# Reading a nanobody interface, swap by swap

The target is a Zn-ribbon domain-containing OB-fold protein from unclassified Salinibacterium; the OB-fold is a small β-barrel found in many nucleic-acid-binding proteins. The binder is a nanobody of 120 residues, numbered straight along its chain.

Target sequence: MNHPVVIRDAASSDFFEALSRDVFLLTRDRETGRVLDVQETPHMDPDRIEQFAASGYATVVSSSIIHIRGAGGVPSRDFVGIVRLDEGPWWWTRFGEVDSLLPEGARMRVAFDKSSVDRGGEVIPFFVPRIP

Starting binder: QVQLQESGGGLVQAGGSLRLSCAASGSLSGVVMLGWYRQAPGKEREFVAGIFPDGKTVYADSVKGRFTISRDNDTVYLQMNSLKPEDTAVYYCAAIHFGGILGADSYFYWGQGTQVTVSS

The two are predicted to dock like this:
Amino acid sequence: MNHPVVIRDAASSDFFEALSRDVFLLTRDRETGRVLDVQETPHMDPDRIEQFAASGYATVVSSSIIHIRGAGGVPSRDFVGIVRLDEGPWWWTRFGEVDSLLPEGARMRVAFDKSSVDRGGEVIPFFVPRIP
Amino acid sequence: QVQLQESGGGLVQAGGSLRLSCAASGSLSGVVMLGWYRQAPGKEREFVAGIFPDGKTVYADSVKGRFTISRDNDTVYLQMNSLKPEDTAVYYCAAIHFGGILGADSYFYWGQGTQVTVSS
């Protein structure tokens, strides 16, 4: 996968630590059980939220292809889009192991891209078709 | 870096229409979705609409059929029809960078927001 080297911050430290163990970590409201999306988490009272390991399953909301030129002018395609996690929130993601646009409703599972670890980068989540 | 500047907010009667604009400037390299979020008083910021570079659009369920996102070069528009009092919010233009999509806010660029108020 082609992605920049990611540097964690204090707010994302637990998330990336869990990814290093193949765990997709989410945050939920302790009282209601509502799972927060990524834009909500930095703004919630820490005493009101708790982290948990997500199932890793999701359903495609939308997908698109972005076309970029790599080093040396070689064309490349990235499949990107939005899934709805089984836990509720939308998640903006790359898609892997696909040759064409994914239809809305396609079932997906999280995978972990470790290609940057030897360069000091983080493990990065992405979504692939679920194979029963 | 991406700079985003919203305009077009204001006061409108329920059932009316309003068009928001967002001028994007700076480097758009790696920006894969431009869109709109909104935040009502006392609520969390929520997704409204987005447009991908290939022109594909996506909408929150609460605005489907009423709002239309479009793009002309580096300007993004949100046409808002059939406005309801619950659409009252600060509307933010957003640019989303998908280079290693991660869930951290460092991959979202935000404008300063424009107020939309829908009176009943």

The site is largely a β-sheet surface. The target's I66, V80, I82, W90 and W92 give it a greasy, aromatic character, while S63 and S64 offer polar atoms. Q39 and E40, on a helix, and V6, in a loop, lie at its edges. The starting binder meets it with all three CDR loops and a few framework residues.

Structures and outcomes alike are computed, not measured: each shift in binding reflects how a structure prediction model rates that variant's interface. Each mutant is made from the baseline, the best design so far, and replaces it only if it is predicted to bind better.

## F52→W with S106→E

The binder's F52, in CDR2, rests against the target's S64 and G81. S106, in CDR3, has no steady contact. I'd be thankful if you could tell me: does the double mutant gain or lose predicted affinity relative to the baseline?

It gains predicted affinity, and both swaps join the baseline. W52 now hydrogen-bonds to the target's S62 and covers S64, V80, G81 and I82. E106 still finds no steady partner. The larger aromatic ring, with its polar NH, probably suits this mixed patch, though the swaps are not tested apart.

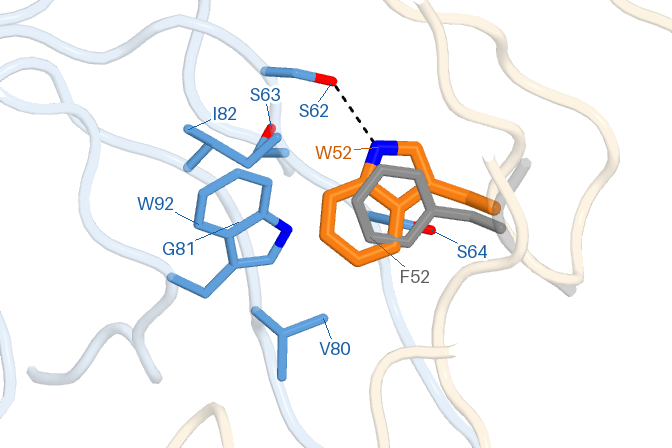
F52→W on the binder, old side chain gray and new one orange, with the target's S62, S64, V80, G81 and I82 in blue. Here and below, any dashes link polar atoms that lie close in one sampled model; the discussion ignores those that don't recur across predictions.

## I101→W with D105→M

In CDR3, the binder's I101 sits against the target's W92 and T93, while D105 has no steady contact. Is the double mutant predicted to be a tighter or a looser binder than the baseline?

Neither; predicted affinity matches, and the baseline stays. W101 spreads over the target's V80, W92, T93 and R94, and M105 reaches V38. More contact brings no predicted gain, and the contacts don't say why.

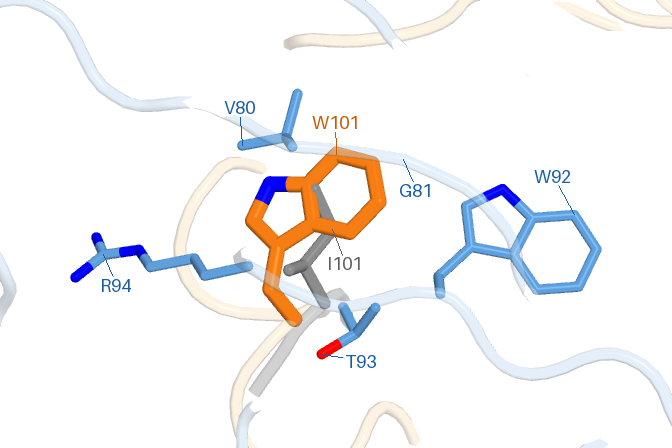
I101→W on the binder, beside the target's V80, W92, T93 and R94.

## D105→F

The same CDR3 position now takes an aromatic residue; the baseline's D105 still has no steady contact. Say we engineer this single swap into the binder: predicted gain, loss, or no real change?

A predicted gain, and F105 is carried forward. It lies against the target's S12, F15 and V38. A nonpolar ring likely suits F15 and V38 better than a charged side chain does.

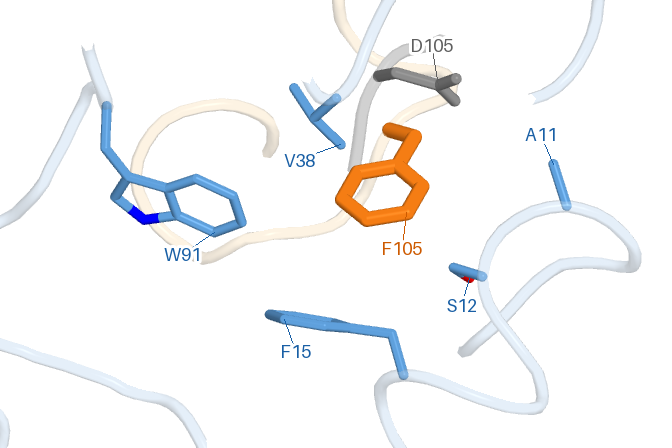
D105→F on the binder, beside the target's S12, F15 and V38.

## Y59→R with F98→W

The binder's Y59, at the end of CDR2, only grazes the target's W90. F98, in CDR3, covers H3, P4, I66 and I68. Does this double mutant gain or lose predicted affinity against the baseline?

Neither, so the baseline stays. R59 still only grazes W90. W98 keeps the target's H3, I66 and I68, loses P4 and adds D78, V80 and R94, while the binder's M33 lets go of W92. The gains and losses may offset each other.

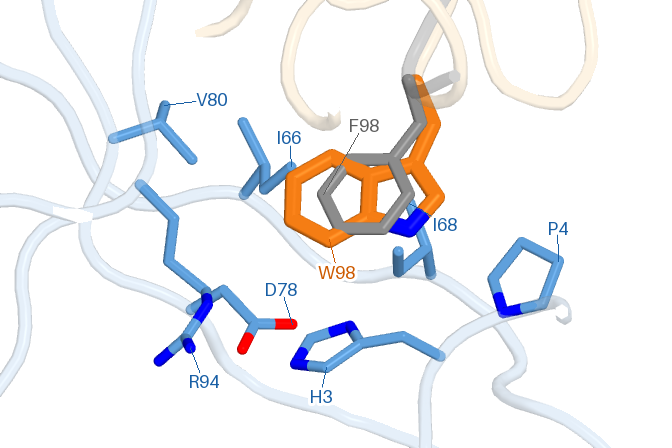
F98→W on the binder, beside the target's H3, I66, D78, V80 and R94.

## L102→F with E106→G

The binder's L102, in CDR3, sits against the target's V6 and I124. E106 now touches the target's D9, a neighbor of like charge. Relative to the baseline, is this mutant a tighter or a looser predicted binder?

Neither, and nothing is carried forward. F102 moves to the target's R94, and G106 merely brushes V38. Around them F98 trades H3 and I68 for V80, and I101 trades T93 for F16, while F108 adds W92. So much reshuffling hides what either swap does.

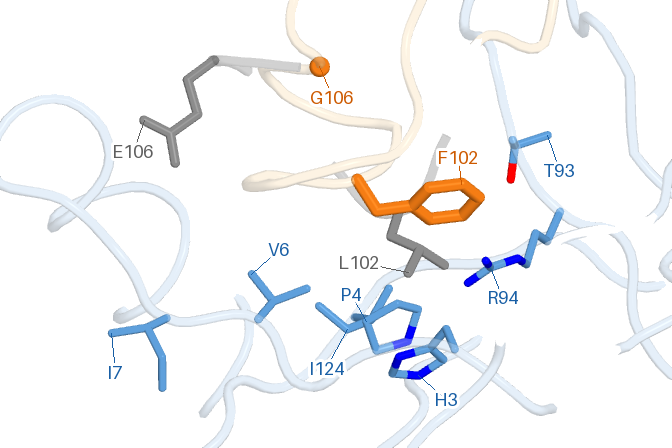
L102→F and E106→G on the binder, beside the target's V6, R94 and I124.

## L102→F alone

Here the first of those swaps stands by itself, with L102 again starting on the target's V6 and I124. Gain, loss, or no real change in predicted binding?

No real change; the baseline stays. F102 keeps both contacts and adds the target's H3. Leucine and phenylalanine are both nonpolar, which may be all this spot asks for.

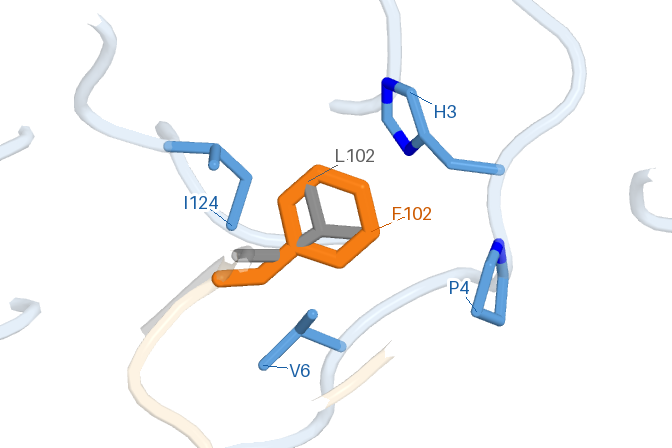
L102→F on the binder, beside the target's H3, V6 and I124.

## W52→L

W52, in the binder's CDR2, hydrogen-bonds to the target's S62 and covers S64, V80, G81 and I82. With leucine there instead, does the mutant gain or lose predicted affinity relative to the baseline?

It loses a great deal of predicted affinity, and the swap is dropped. L52 touches only S62, and the whole binder shifts. E44 leaves the target's E40, P53 leaves I66 and V58 leaves S62. Leucine is smaller, and its side chain cannot hydrogen-bond, which probably explains much of the loss.

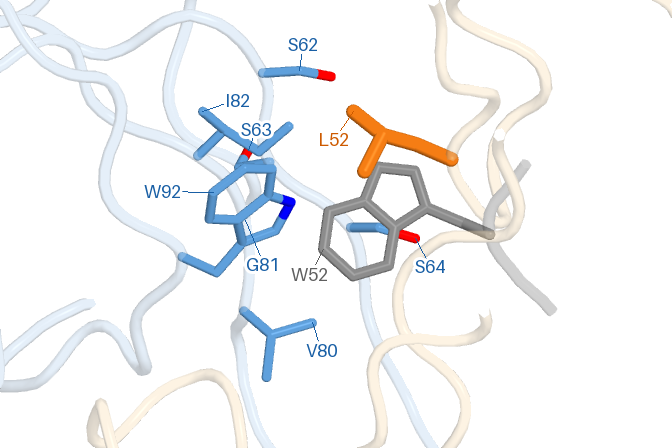
W52→L on the binder, beside the target's S62, S64, V80, G81 and I82.

## W52→F with F105→G

W52 makes the contacts just described, and the binder's F105, in CDR3, covers the target's S12, F15 and V38. Is this double mutant predicted to bind more tightly or more loosely than the baseline?

Far more loosely, so the baseline stays. F52 still covers the target's S64, V80 and G81, but loses the hydrogen bond to S62 and the contact with I82. G105 has no steady contact. Both positions give up aromatic surface, and the pair cannot show which loss matters more.

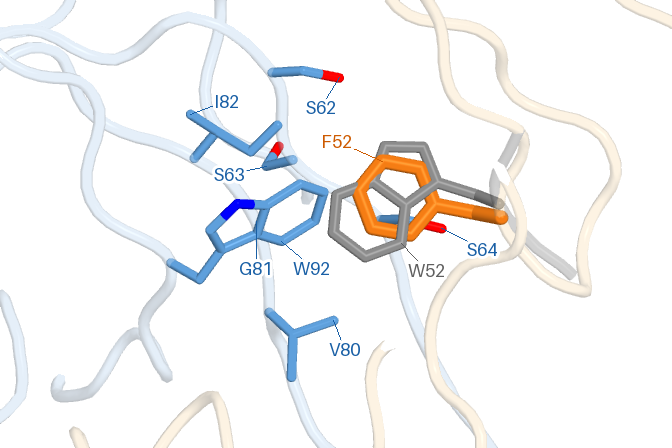
W52→F on the binder, beside the target's S62, S64, V80, G81 and I82.

## Y59→D with I96→R

Y59 grazes the target's W90, and the binder's I96, in CDR3, sits against W92. Say both are swapped for charged residues: predicted gain, loss, or no real change?

No real change, and the baseline stays. D59 still grazes W90. R96 keeps W92 and forms a salt bridge with the target's E40, but the binder's E44 loses E40 and F108 loses Q39. The new charge pairing may only pay for those losses.

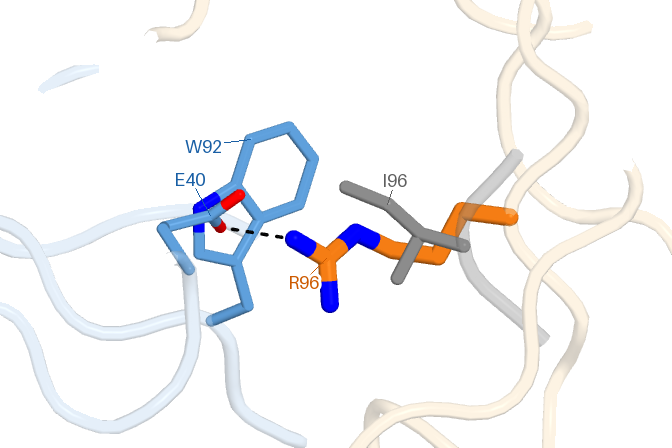
I96→R on the binder, beside the target's E40 and W92.

## V32→I with F98→Y

The binder's V32, in CDR1, touches the target's I66, and F98 covers H3, P4, I66 and I68. Does the double mutant gain or lose predicted affinity relative to the baseline?

Neither; the baseline stays. I32 keeps I66. Y98 holds P4 and I66 and hydrogen-bonds to the target's D78, but gives up H3 and I68. The polar contact may roughly balance the lost nonpolar ones.

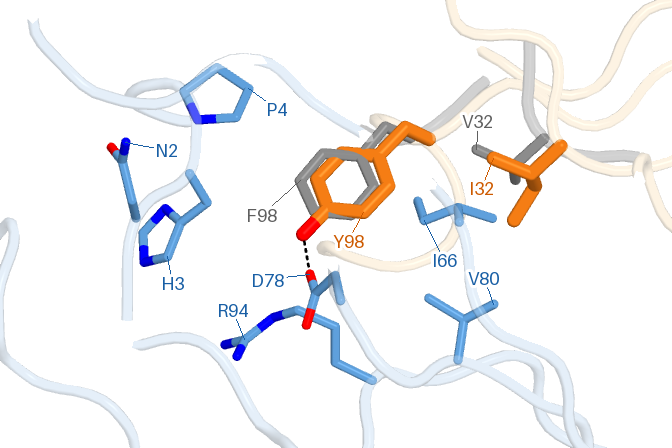
F98→Y and V32→I on the binder, beside the target's P4, I66 and D78.

## F98→W with F105→L

F98 starts from the same four target residues, and F105 covers S12, F15 and V38. Is this mutant a tighter or a looser predicted binder than the baseline?

Neither, so neither swap is kept. W98 holds all four old contacts and adds the target's D78, V80 and R94, while L105 keeps only V38. Broader contact at one position may make up for thinner contact at the other.

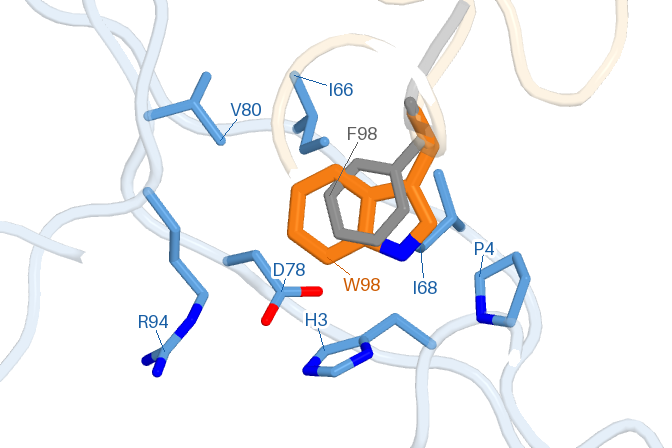
F98→W on the binder, beside the target's H3, P4, I66, I68, D78, V80 and R94.

## I101→L with A104→L

In the binder's CDR3, I101 now touches the target's W92, T93 and R94, while the small A104 only grazes V6 and F16. Would this pair bring a gain, a loss, or no real change in predicted binding?

A predicted gain, and both leucines enter the baseline. L101 adds the target's V80, and L104 settles on V6, R8 and F16. Nearby, E106 hydrogen-bonds through its backbone to D9 and through its side chain to the backbone of A11. F98 trades H3 for R94. Extra nonpolar bulk at 104 is a likely contributor, but the pair is not split.

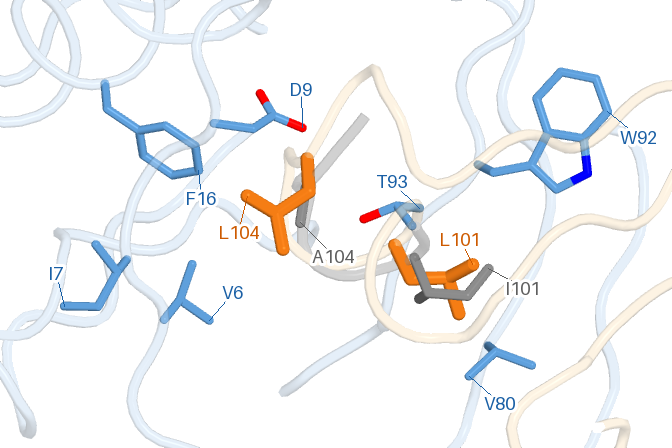
I101→L and A104→L on the binder, beside the target's V6, F16, V80, W92 and T93.

## L101→D with L104→I

L101 covers the target's V80, W92, T93 and R94; L104 covers V6, R8 and F16. Does this double mutant gain or lose predicted affinity relative to the baseline?

It loses predicted affinity, and the baseline stays. The binder shifts, leaving D101 grazing P4 and I104 on R94 and I124. The salt bridge from the binder's D61 to the target's R84 is gone, as are E44's contact with R34 and L102's with V6. A charged residue probably fits poorly beside W92, though the swaps come together.

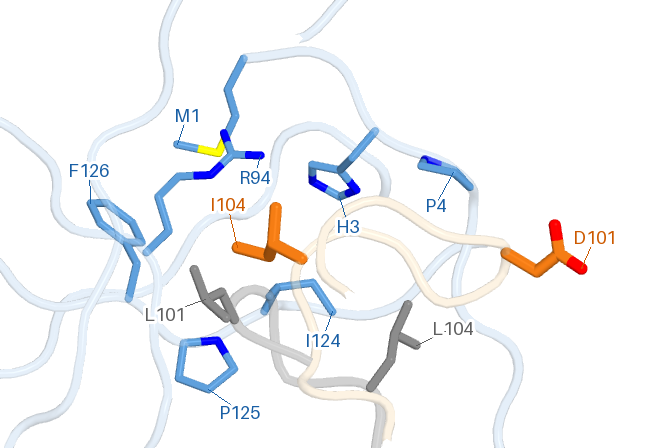
L101→D and L104→I, with the old binder laid onto the new pose, beside the target's P4, R94 and I124.

## I96→V with L102→F

The binder's I96 touches the target's W92, and L102 now covers H3, V6, R94 and I124. Is the mutant predicted to be tighter or looser than the baseline?

Neither; the baseline stays. V96 keeps W92, and F102 keeps its four partners and adds P4. The binder's K64 gains a salt bridge with the target's E104, while E44 loses E40, V58 loses I82 and F98 loses R94. Like-for-like nonpolar swaps seem to be tolerated here.

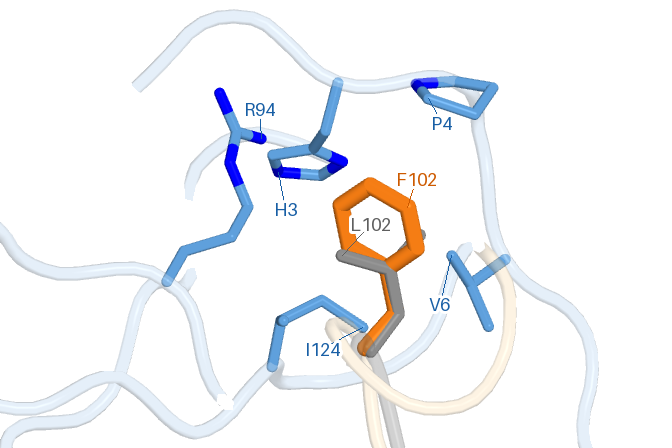
L102→F on the binder, beside the target's H3, P4, V6, R94 and I124.

## L102→F with Y107→I

L102 starts from the same four target residues, and the binder's Y107, also in CDR3, just grazes D9. Say we make both swaps: predicted gain, loss, or no real change?

A large predicted loss, so both are dropped. The binder shifts: F102 keeps only R94, I107 has no steady contact, M33 loses the target's I82, E44 loses R34 and F98 loses R94. L102→F alone was neutral on an earlier baseline, so Y107→I is a suspect, but Y107's faint contact doesn't explain so large a drop.

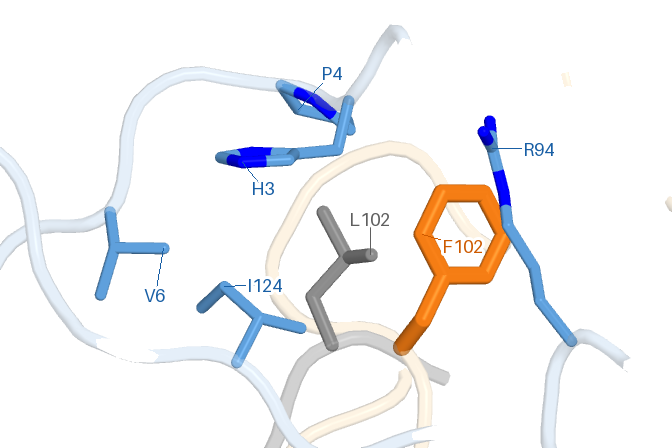
L102→F on the binder, beside the target's H3, V6, R94 and I124.

## K56→N with F105→G

The binder's K56, in CDR2, hydrogen-bonds to the backbone of the target's S63. F105 now covers A11, S12, F15, V38 and W91. Does this mutant gain or lose predicted affinity relative to the baseline?

Neither, and the baseline stays. N56 keeps the hydrogen bond, but G105 only brushes the target's V38 and Q39. L102 also loses V6, L104 loses R8 and E106 loses its backbone bond to D9, while F98 gains P4. With so much contact gone, the contacts don't explain the tie.

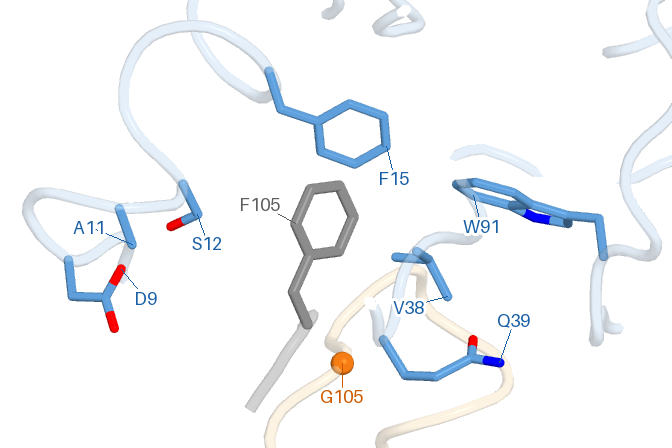
F105→G on the binder, beside the target's A11, S12, F15, V38 and W91.

## V58→I with L104→R

The binder's V58, in CDR2, covers the target's S62, I82 and W90, and L104 covers V6, R8 and F16. Is the double mutant predicted to bind more tightly or more loosely than the baseline?

More loosely; the baseline stays. I58 trades I82 for V61. R104 keeps V6, hydrogen-bonds to the backbone of I7 and forms a salt bridge with the target's D9. However, D61 loses its salt bridge to R84, F105 loses A11 and E106 loses its backbone bond to D9. The new polar contacts probably don't repay the lost nonpolar ones.

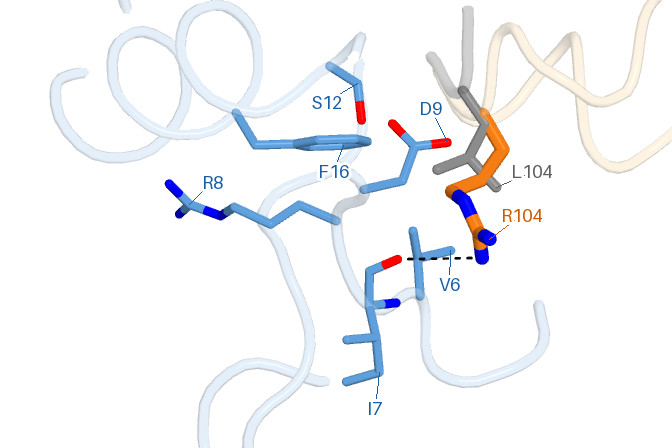
L104→R on the binder, beside the target's V6, I7, R8, D9 and F16.

## L102→F on the current baseline

L102 again covers the target's H3, V6, R94 and I124, and this time nothing else is swapped. Predicted gain, loss, or no real change?

No real change; the baseline stays. F102 keeps all four contacts and adds I68. K64 gains a salt bridge with the target's E104, but D61 loses R84, and F98 loses I66 and R94. As before, one nonpolar side chain seems to do as well as the other.

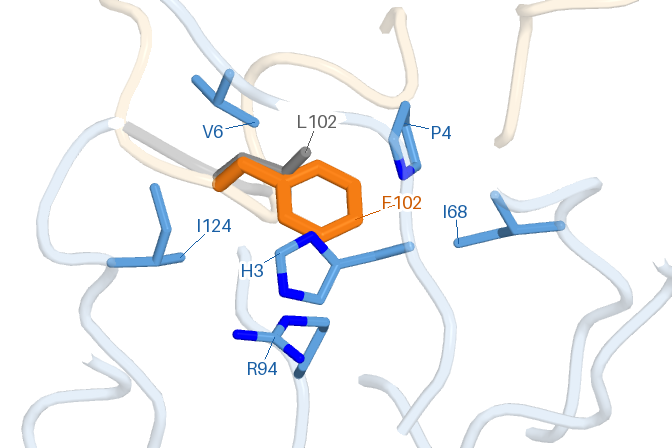
L102→F on the binder, beside the target's H3, V6, I68, R94 and I124.

## The design that stands

The best design overall is the I101→L with A104→L mutant, which also carries F52→W, D105→F and S106→E. It is predicted to bind far better than the starting binder, and the model is confident about its interface.

Final binder: QVQLQESGGGLVQAGGSLRLSCAASGSLSGVVMLGWYRQAPGKEREFVAGIWPDGKTVYADSVKGRFTISRDNDTVYLQMNSLKPEDTAVYYCAAIHFGGLLGLFEYFYWGQGTQVTVSS

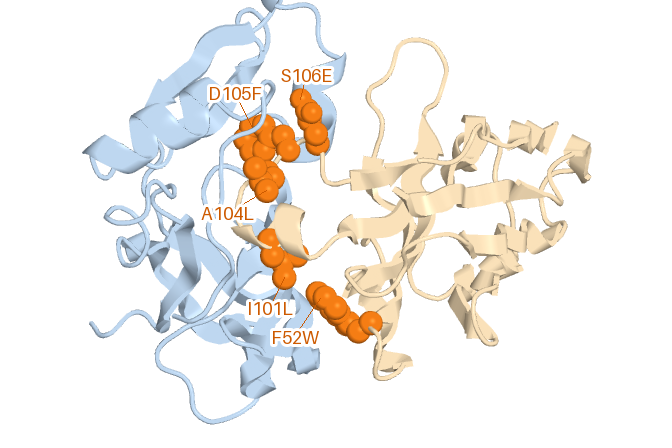
The whole final complex, target pale blue and binder pale orange, with the side chains that differ from the start as orange spheres.

## What this target wants from a binder

The predictions favor a large aromatic residue at binder position 52, ideally tryptophan, which covers the target's V80, G81 and I82 and hydrogen-bonds to S62. Leucine there is costly on its own; phenylalanine fares badly too, but only in a pair.

In CDR3, they favor nonpolar side chains at 101, facing the target's W92, and at 104, facing V6 and F16. The evidence for both leucines comes from one pair. Charge at either position appears only in weaker pairs, so it is best avoided.

Position 105 favors phenylalanine over aspartate, the clearest single gain. Its value seems to depend on context, since glycine there goes with a large loss in one pair and a tie in another.

Other positions are more forgiving. Position 102 accepts leucine or phenylalanine, 98 accepts any of the three aromatics, and 96 accepts isoleucine, valine or even arginine, the last two tested only in pairs. Y107 is worth leaving alone until Y107→I is tested by itself.

More contact does not guarantee better predicted binding. What the predictions favor is nonpolar bulk where the target is greasy, and a hydrogen bond where it offers a polar partner.